# Residue replacements in a minibinder against a Bifidobacterium BIG2 domain-containing protein

The target is a BIG2 domain-containing protein from Bifidobacterium.

Target sequence: MTAVAVTAADGNTKPSVVQGATLALKATATHADETTVDVTMQATFSSKDVGVATVDGRTLTAVKAGSARITASYGGATSPDFAVTVTAPSS

Starting minibinder, 90 residues: LVRRIVRAIRNGKANSQADVRAIVRAIAGFSDRDLSRVADAFVGRPGTGIQALRMMRDKGYRRAFRILKRKLLRRKDLPPMQRRIVESIQ

Backbone model:
């Protein structure tokens, strides 16, 4: 049994990204023996909210202020939603 | 079919990468005129349009890609950061 999780590459579980900036993504797989493996290079990342943030490969691009739900798929498993907050540029 | 796709984009019904992928696949055989109509709808939704542009690049849909990229870049009020994103997609 394999579980998949997605985070920012630095491990941040609640990243905030200003519009126009990018965020590197990371995926980890947890196996039945509780070992974890970095599967970032093998996983498929996807955005459920492309109006807020888009994903190209392993890189999220912030488009418009809001919250975007990101997932990663690996080995037939799909991660829970990973929330990325996109903020508007301030003065 | 073209009208339905255009309406879905304009009404914000294409929200996920899966939604955009379905649209990009559906328009693969469209004429330049119908591609232009779909592209106009994407221009009104730049985040959705950016995702579509990347998918068109990746699938090798060069006609649709050029039409959409040109229309996005011709939009005068496109926010500067979104313009930079579109310019970077080749």
């Amino acid at each position: 049994m394999t579980a998949v999780a997605v985070t920012a590459a630095d491990g941040n579980t609640k990243p905030s990204v200003v519009q126009g900036a990018t965020l590197a993504l990371k995926a980890t797989a947890t196996h039945a023996d509780e070992t974890t493996v970095d599967v970032t290079m093998q996983a498929t990342f996807s955005s459920k909210d492309v109006g807020v943030a888009t994903v190209d490969g392993r890189t999220l691009t912030a488009v418009k202020a809001g919250s975007a739900r990101i997932t990663a798929s690996y080995g037939g498993a799909t991660s829970p939603d990973f929330a990325v907050t996109v903020t508007a540029p301030s003065s | 079919l073209v009208r339905r796709i255009v309406r879905a984009i304009r009404n914000g019904k294409a929200n996920s990468q899966a939604d955009v992928r379905a649209i990009v696949r559906a328009i693969a055989g469209f004429s330049d005129r119908d591609l232009s109509r779909v592209a106009d709808a994407f221009v009104g939704r730049p985040g959705t349009g950016i995702q579509a542009l990347r998918m068109m690049r990746d699938k090798g849909y060069r006609r649709a890609f050029r039409i959409l990229k040109r229309k996005l870049l011709r939009r005068k009020d496109l926010p500067p950061m979104q313009r930079r994103i579109v310019e970077s997609i080749q």

All structures and effects here are computed rather than measured, with each outcome drawn from a comparison of predicted interfaces.

1. Q17→R, in helix 2 of the binder, seems to diminish predicted affinity relative to the starting design, our baseline. A neutral amide gives way to a longer, positively charged side chain. Neither version is placed on the target with confidence, so there are no contacts to explain the loss.

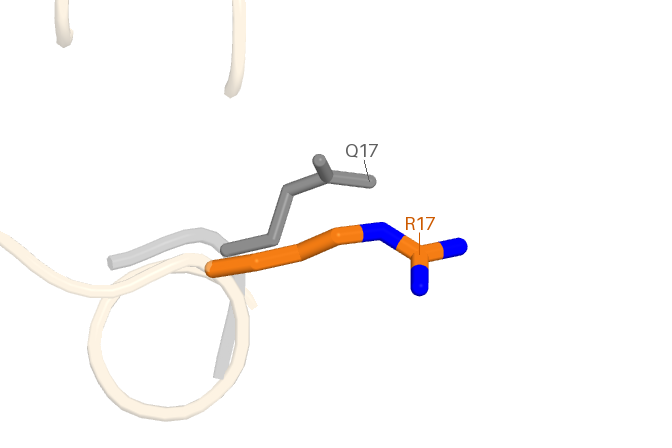
Q17→R, with the old binder laid onto the new pose, the old side chain gray and the new one orange; target residues, blue in the close-ups, are too distant to be drawn here. These views use one predicted model apiece and draw its polar contacts as dashes; only those that persist from model to model count as bonds in the text.

2. Q51→F, in binder helix 4 — predicted call: worse. An aromatic ring can bury a good deal of surface, provided it has a matching patch to lie against. The model finds no reliable docking for this mutant any more than for the baseline, and the glutamine stays.

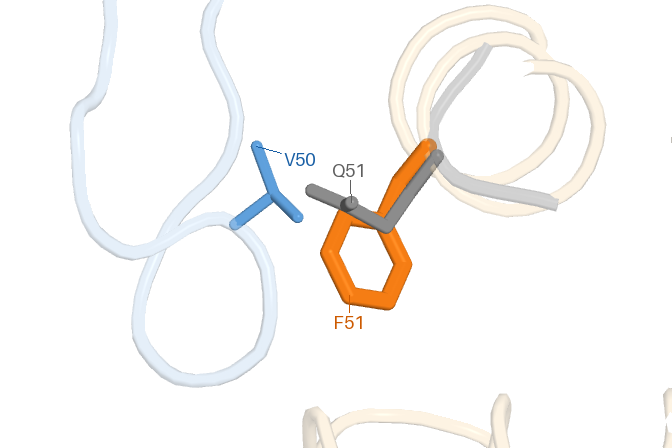
Q51→F near target V50, with the old binder laid onto the new pose.

3. Modeling suggests that, upon Q51→E, the binder loses affinity for the target. Glutamate keeps nearly the shape of this helix 4 glutamine, but adds a negative charge and cannot donate a side-chain hydrogen bond. With both poses uncertain, we cannot tell which difference matters.

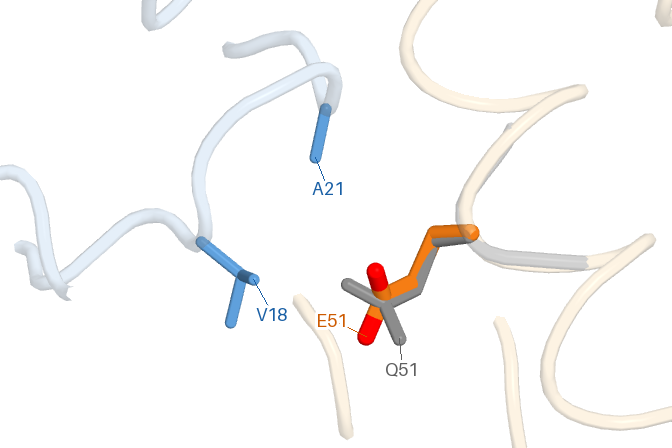
Q51→E with target V18 and A21, the old binder superimposed on the new pose.

4. R54→N, about a turn further along helix 4, is likely a setback. It removes a positive charge and puts in a short polar residue that is generally less comfortable in a helix. That could contribute, but there is no dependable interface to check it against, and the baseline stands.

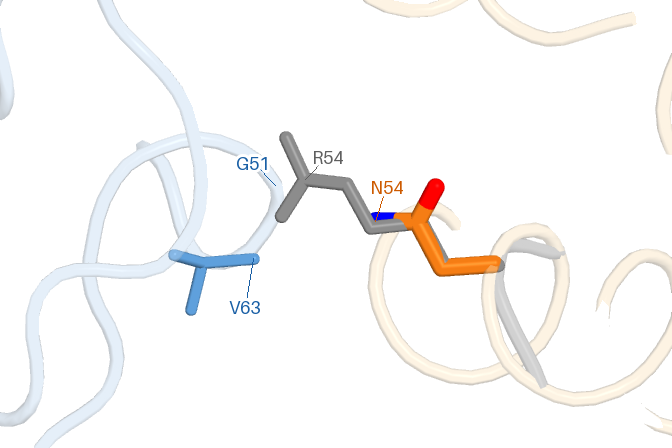
R54→N with target G51 and V63, the old binder laid onto the new pose.

5. Q17→E, back in helix 2, seems to weaken predicted binding. The binder's placement is unresolved before and after. Both a positive and a negative side chain have now fared worse than glutamine here, which argues against a simple need for charge.

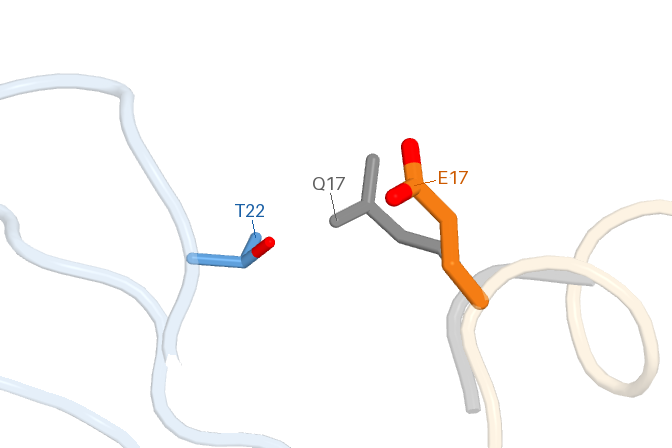
Q17→E near target T22, with the old binder overlaid on the new pose.

6. N15→S, in the binder loop leading into helix 2 — predicted call: no real difference. One small polar residue replaces another, and both are at home in loops. The complex remains poorly defined, and the baseline keeps its asparagine.

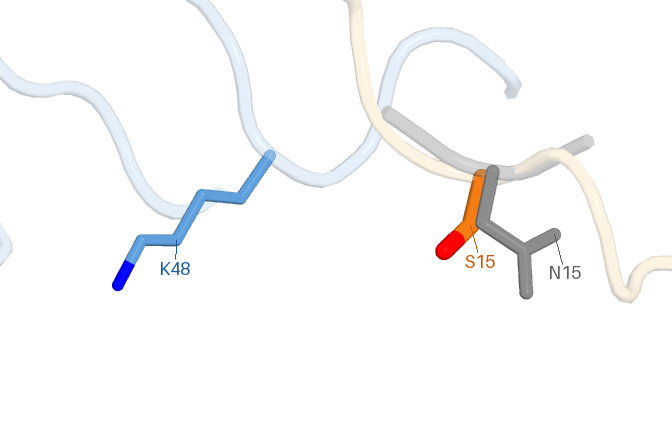
N15→S, shown with target K48.

7. With Q51→N in helix 4, modeling suggests that the binder loses affinity. The amide survives, on a side chain shorter by one methylene. Reduced reach or poorer helix formation might matter, though without a trustworthy pose neither can be tied to the result.

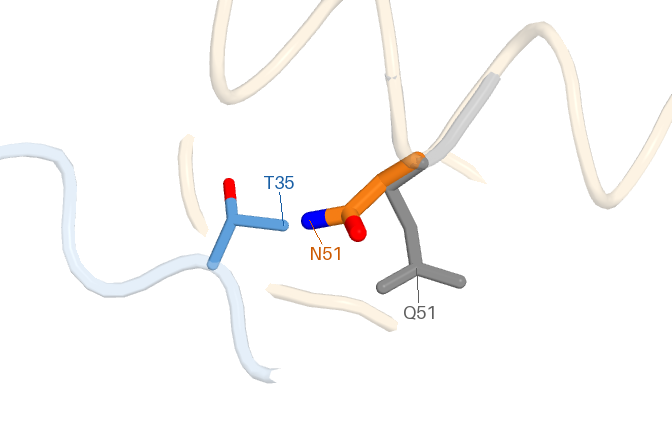
Q51→N near target T35, with the old binder laid onto the new pose.

8. Q17→M, in helix 2, is likely a step backward. Methionine is about as long and flexible as glutamine but lacks its polar tip. Taken with the arginine and glutamate mutants, this hints that the amide itself is useful, although the docking is still too uncertain to show how. The starting design remains the baseline.

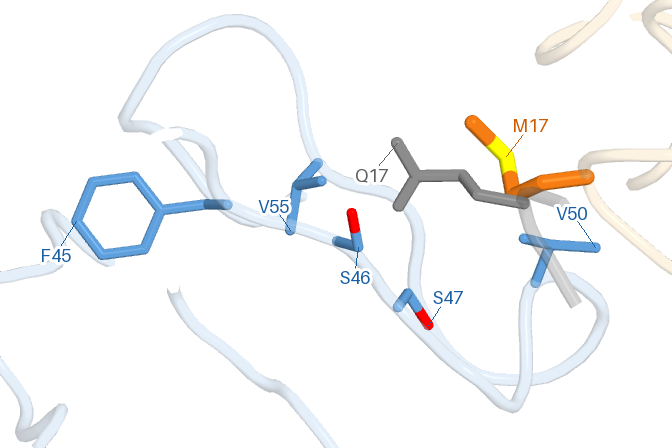
Q17→M with target F45, S46, S47, V50 and V55.

9. Q82→I, in binder helix 6, seems to enhance predicted affinity greatly. The glutamine version has no settled position on the target, whereas the mutant docks in a defined way, with binder I82 against target V63. Isoleucine and valine are both branched hydrocarbons, so they can meet without burying an unsatisfied polar group. That match plausibly helps settle the binder on this face, though the contact alone may not account for so large a change. This mutant becomes the baseline.

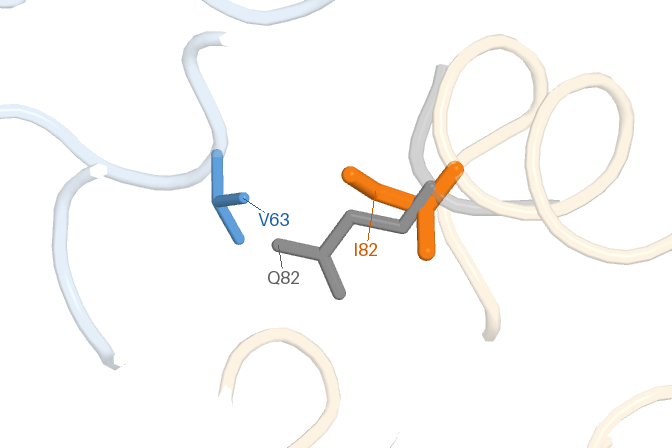
Q82→I, shown with target V63.

10. T48→V, in helix 4 — predicted call: about the same. Threonine and valine have nearly the same shape, with a methyl standing in for the hydroxyl, and each rests against target V50. The contact apparently depends more on that shape than on polarity. The baseline keeps T48.

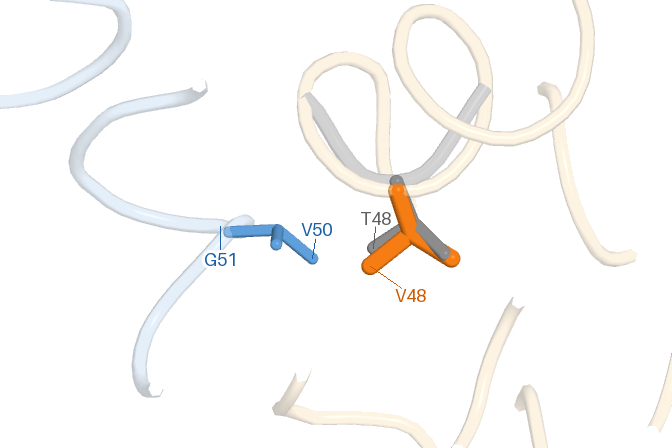
T48→V with target V50 and G51.

11. Modeling suggests that, upon V20→L in helix 2, the binder loses affinity for the target. Binder V20 only grazes target V50, and with leucine the docking becomes uncertain again. The longer, differently branched side chain may fit poorly against the target or within the binder itself. A light contact does not necessarily mean there is room to fill, and valine stays.

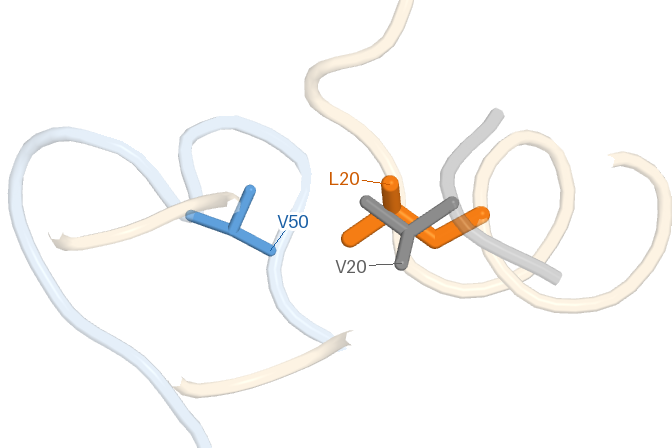
V20→L, shown with target V50.

12. M81→H, next to I82 in binder helix 6, is likely an improvement. Methionine lies against target G20. Histidine keeps that contact, extends it to target Q19 and forms a hydrogen bond to the backbone of target V63. An imidazole offers both a flat face for packing and nitrogens for hydrogen bonding, which probably suits a spot where the target's main chain is accessible. H81 joins I82 in the baseline.

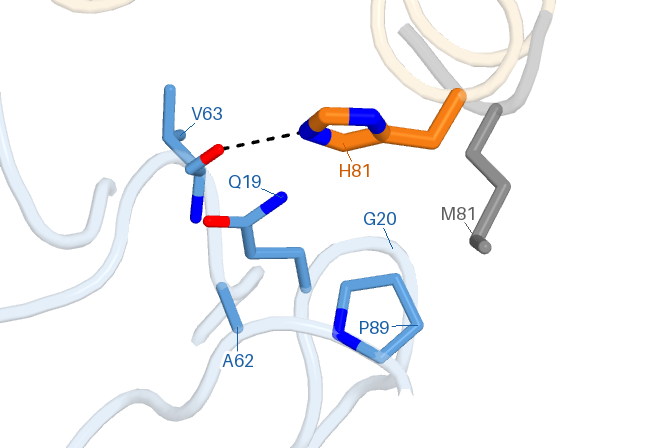
M81→H with target Q19, G20, A62, V63 and P89.

13. Q17→E, now made on the baseline carrying H81 and I82, seems to diminish predicted affinity. Binder Q17 lies against target S46 and holds target S47 through both a main-chain hydrogen bond and a bond from its side chain to the S47 backbone. Glutamate keeps the packing and the main-chain bond, but trades the side-chain bond for one to S46. The likely reason is that an amide can donate to a backbone carbonyl and a carboxylate cannot. The effects also spread: binder H81 gains contact with target V63, but binder I50 and Q51 come away from target T54, and Q51 loses its hydrogen bond to the backbone of target V55. Glutamine is retained.

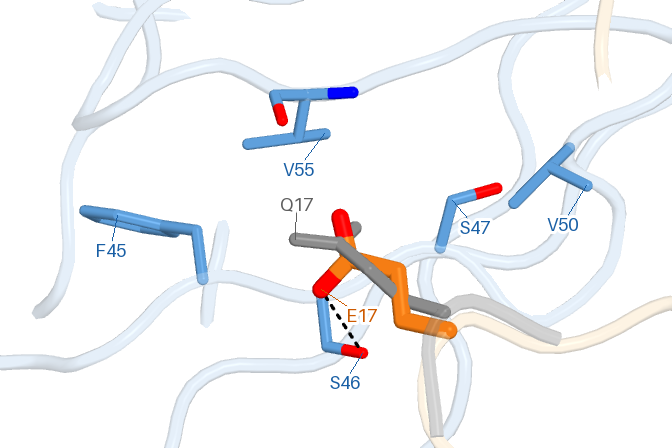
Q17→E with target F45, S46, S47, V50 and V55.

14. G47→V, in binder helix 4 — predicted call: much worse. The glycine brushes target V50, G51, T54 and V63, and with valine in its place the model can no longer dock the binder reliably. The helix seems to approach the target so closely here that a branched side chain has nowhere to go. The baseline is unchanged.

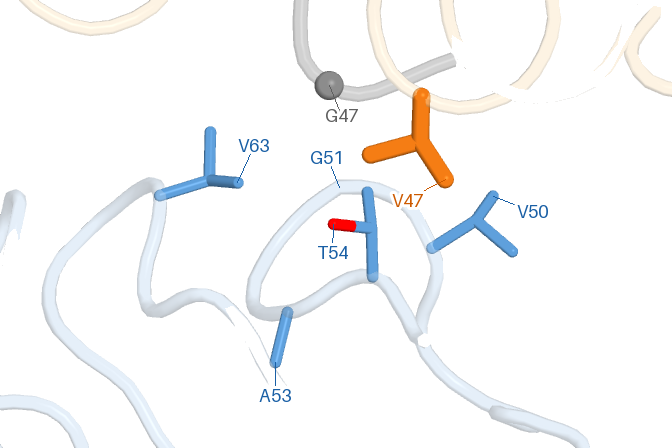
G47→V with target V50, G51, A53, T54 and V63.

15. Modeling suggests that N15→Y, in the loop before helix 2, costs the binder affinity. Asparagine and tyrosine make the same main-chain hydrogen bond with target V50, so the contacts do not explain the loss. Serine was tolerated earlier, albeit before there was a defined pose, so perhaps this loop accommodates small residues more easily than a large ring. N15 stays.

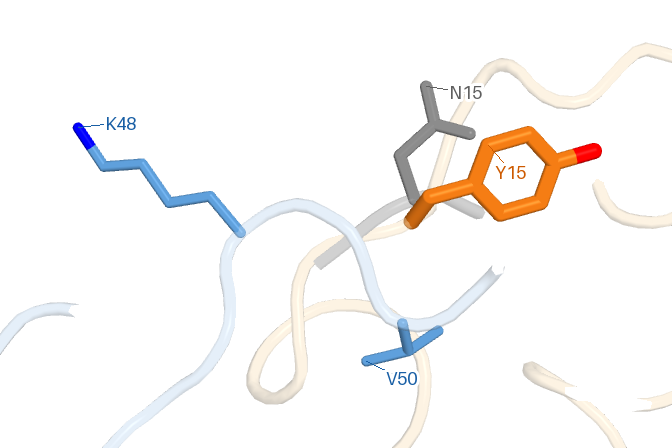
N15→Y with target K48 and V50.

16. A8→K, in binder helix 1, is likely a wash. Neither residue makes a persistent contact with the target, and both sit well in a helix. The added length and charge presumably fall outside the interface, and the replacement is not carried forward.

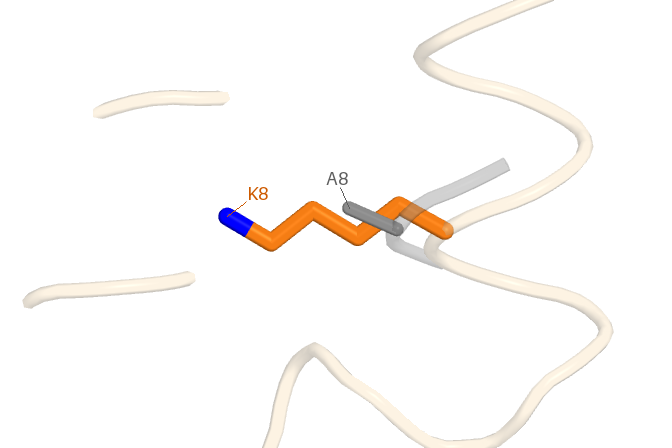
A8→K, with no target residue near enough to be drawn.

17. S16→N, in the loop just ahead of helix 2, seems to leave predicted affinity intact. Serine sits against target K48, and asparagine does the same without adding a hydrogen bond. Either small polar residue appears adequate, so the baseline keeps serine.

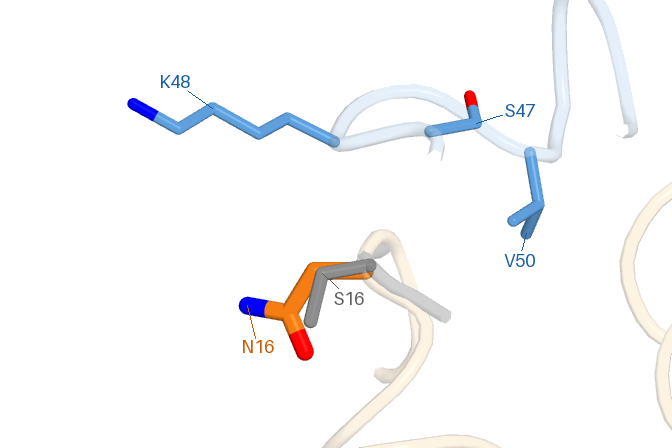
S16→N with target S47, K48 and V50.

18. R54→L, in binder helix 4 — predicted call: much better. The arginine looks well employed, with hydrogen bonds to target T54 and T61 and both packing and a salt bridge with target D56. Leucine keeps only the packing against D56, so the contacts alone do not explain the gain. One reading is that those polar bonds poorly repay the cost of desolvating and ordering an arginine, while leucine offers a compact nonpolar surface and supports the helix. Asparagine also removed the charge and fared worse, though on the starting design, which suggests that the nature of the new side chain matters. L54 enters the baseline.

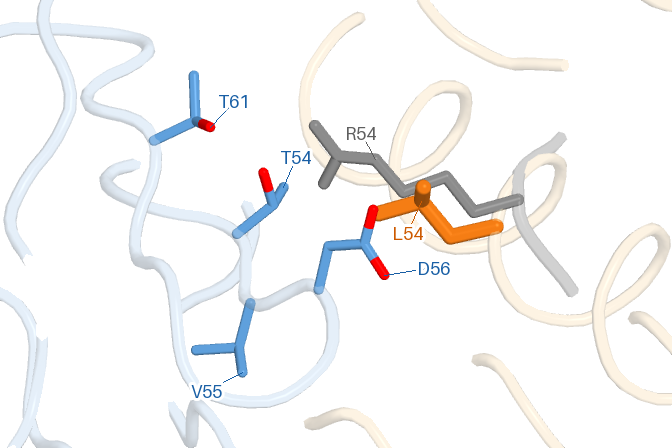
R54→L with target T54, V55, D56 and T61.

19. Modeling suggests that, upon G47→V in the baseline that now includes L54, the binder loses a great deal of affinity. Binder G47 again skims target V50, G51, T54 and V63. The mutant adopts a different pose, with V47 against target M1, T2, H31 and A32. These contacts probably reflect displacement from the original site, in line with the earlier sign that valine does not fit there. The glycine stays.

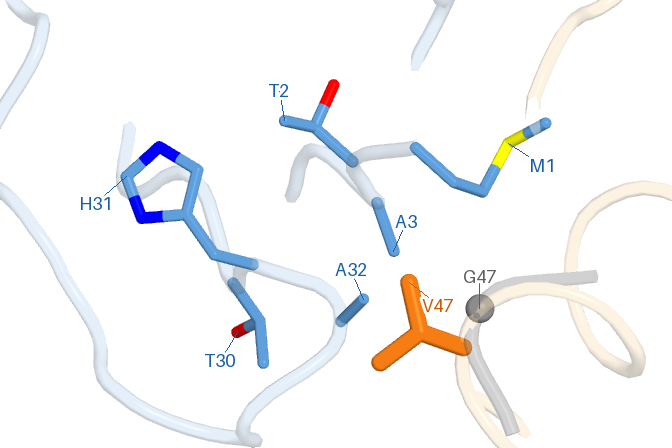
G47→V with target M1, T2, A3, T30, H31 and A32, the old binder laid onto the new pose.

The best design overall carries R54→L, M81→H and Q82→I. It is predicted to bind far better than the starting design, and its interface is modeled with confidence.

Final sequence: LVRRIVRAIRNGKANSQADVRAIVRAIAGFSDRDLSRVADAFVGRPGTGIQALLMMRDKGYRRAFRILKRKLLRRKDLPPHIRRIVESIQ

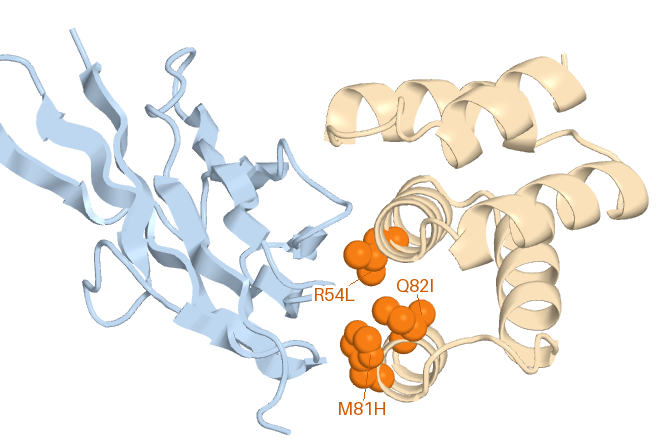
The whole final complex, with the target pale blue, the binder pale orange and the side chains that differ from the start as orange spheres.

The predictions favor a binder that covers the target's strands and loop from F45 to D56, along with T61 to V63 and the nearby Q19 and G20, combining compact packing with hydrogen bonds to the target's backbone. Binder N15 pairs its main chain with those of target D49 and V50, and binder S16 rests on target K48; small polar residues appear sufficient at both positions. At binder position 17 the preference is for glutamine, whose amide reaches the backbone of target S47, and at position 20 for valine against target V50.

Along helix 4, the models favor glycine at 47, threonine or valine at 48, and leucine at 54, against target D56. Binder I50 meets target T54, while binder Q51 lies on target V50 and T54 and bonds to the backbone of target V55. Glutamine outperforms each alternative tried at 51, although those comparisons lack a defined pose. Target D56 also forms a salt bridge with binder R57 and has the like-charged binder D58 nearby, neither of which is tested here.

In helix 6, the predictions favor histidine at 81, packing against target Q19 and G20 and bonding to the backbone of target V63, with binder I85 resting on target T61. They also strongly favor isoleucine over glutamine at 82. Its contact with target V63 does not feature in the final interface, so part of its benefit may be indirect.

What the predictions disfavor is valine at binder position 47, leucine at 20, a large ring at 15, and the loss of glutamine at 17 or 51. They also caution against keeping a residue just for its polar contacts, since at binder position 54 a plain leucine is expected to serve much better than a salt-bridged arginine.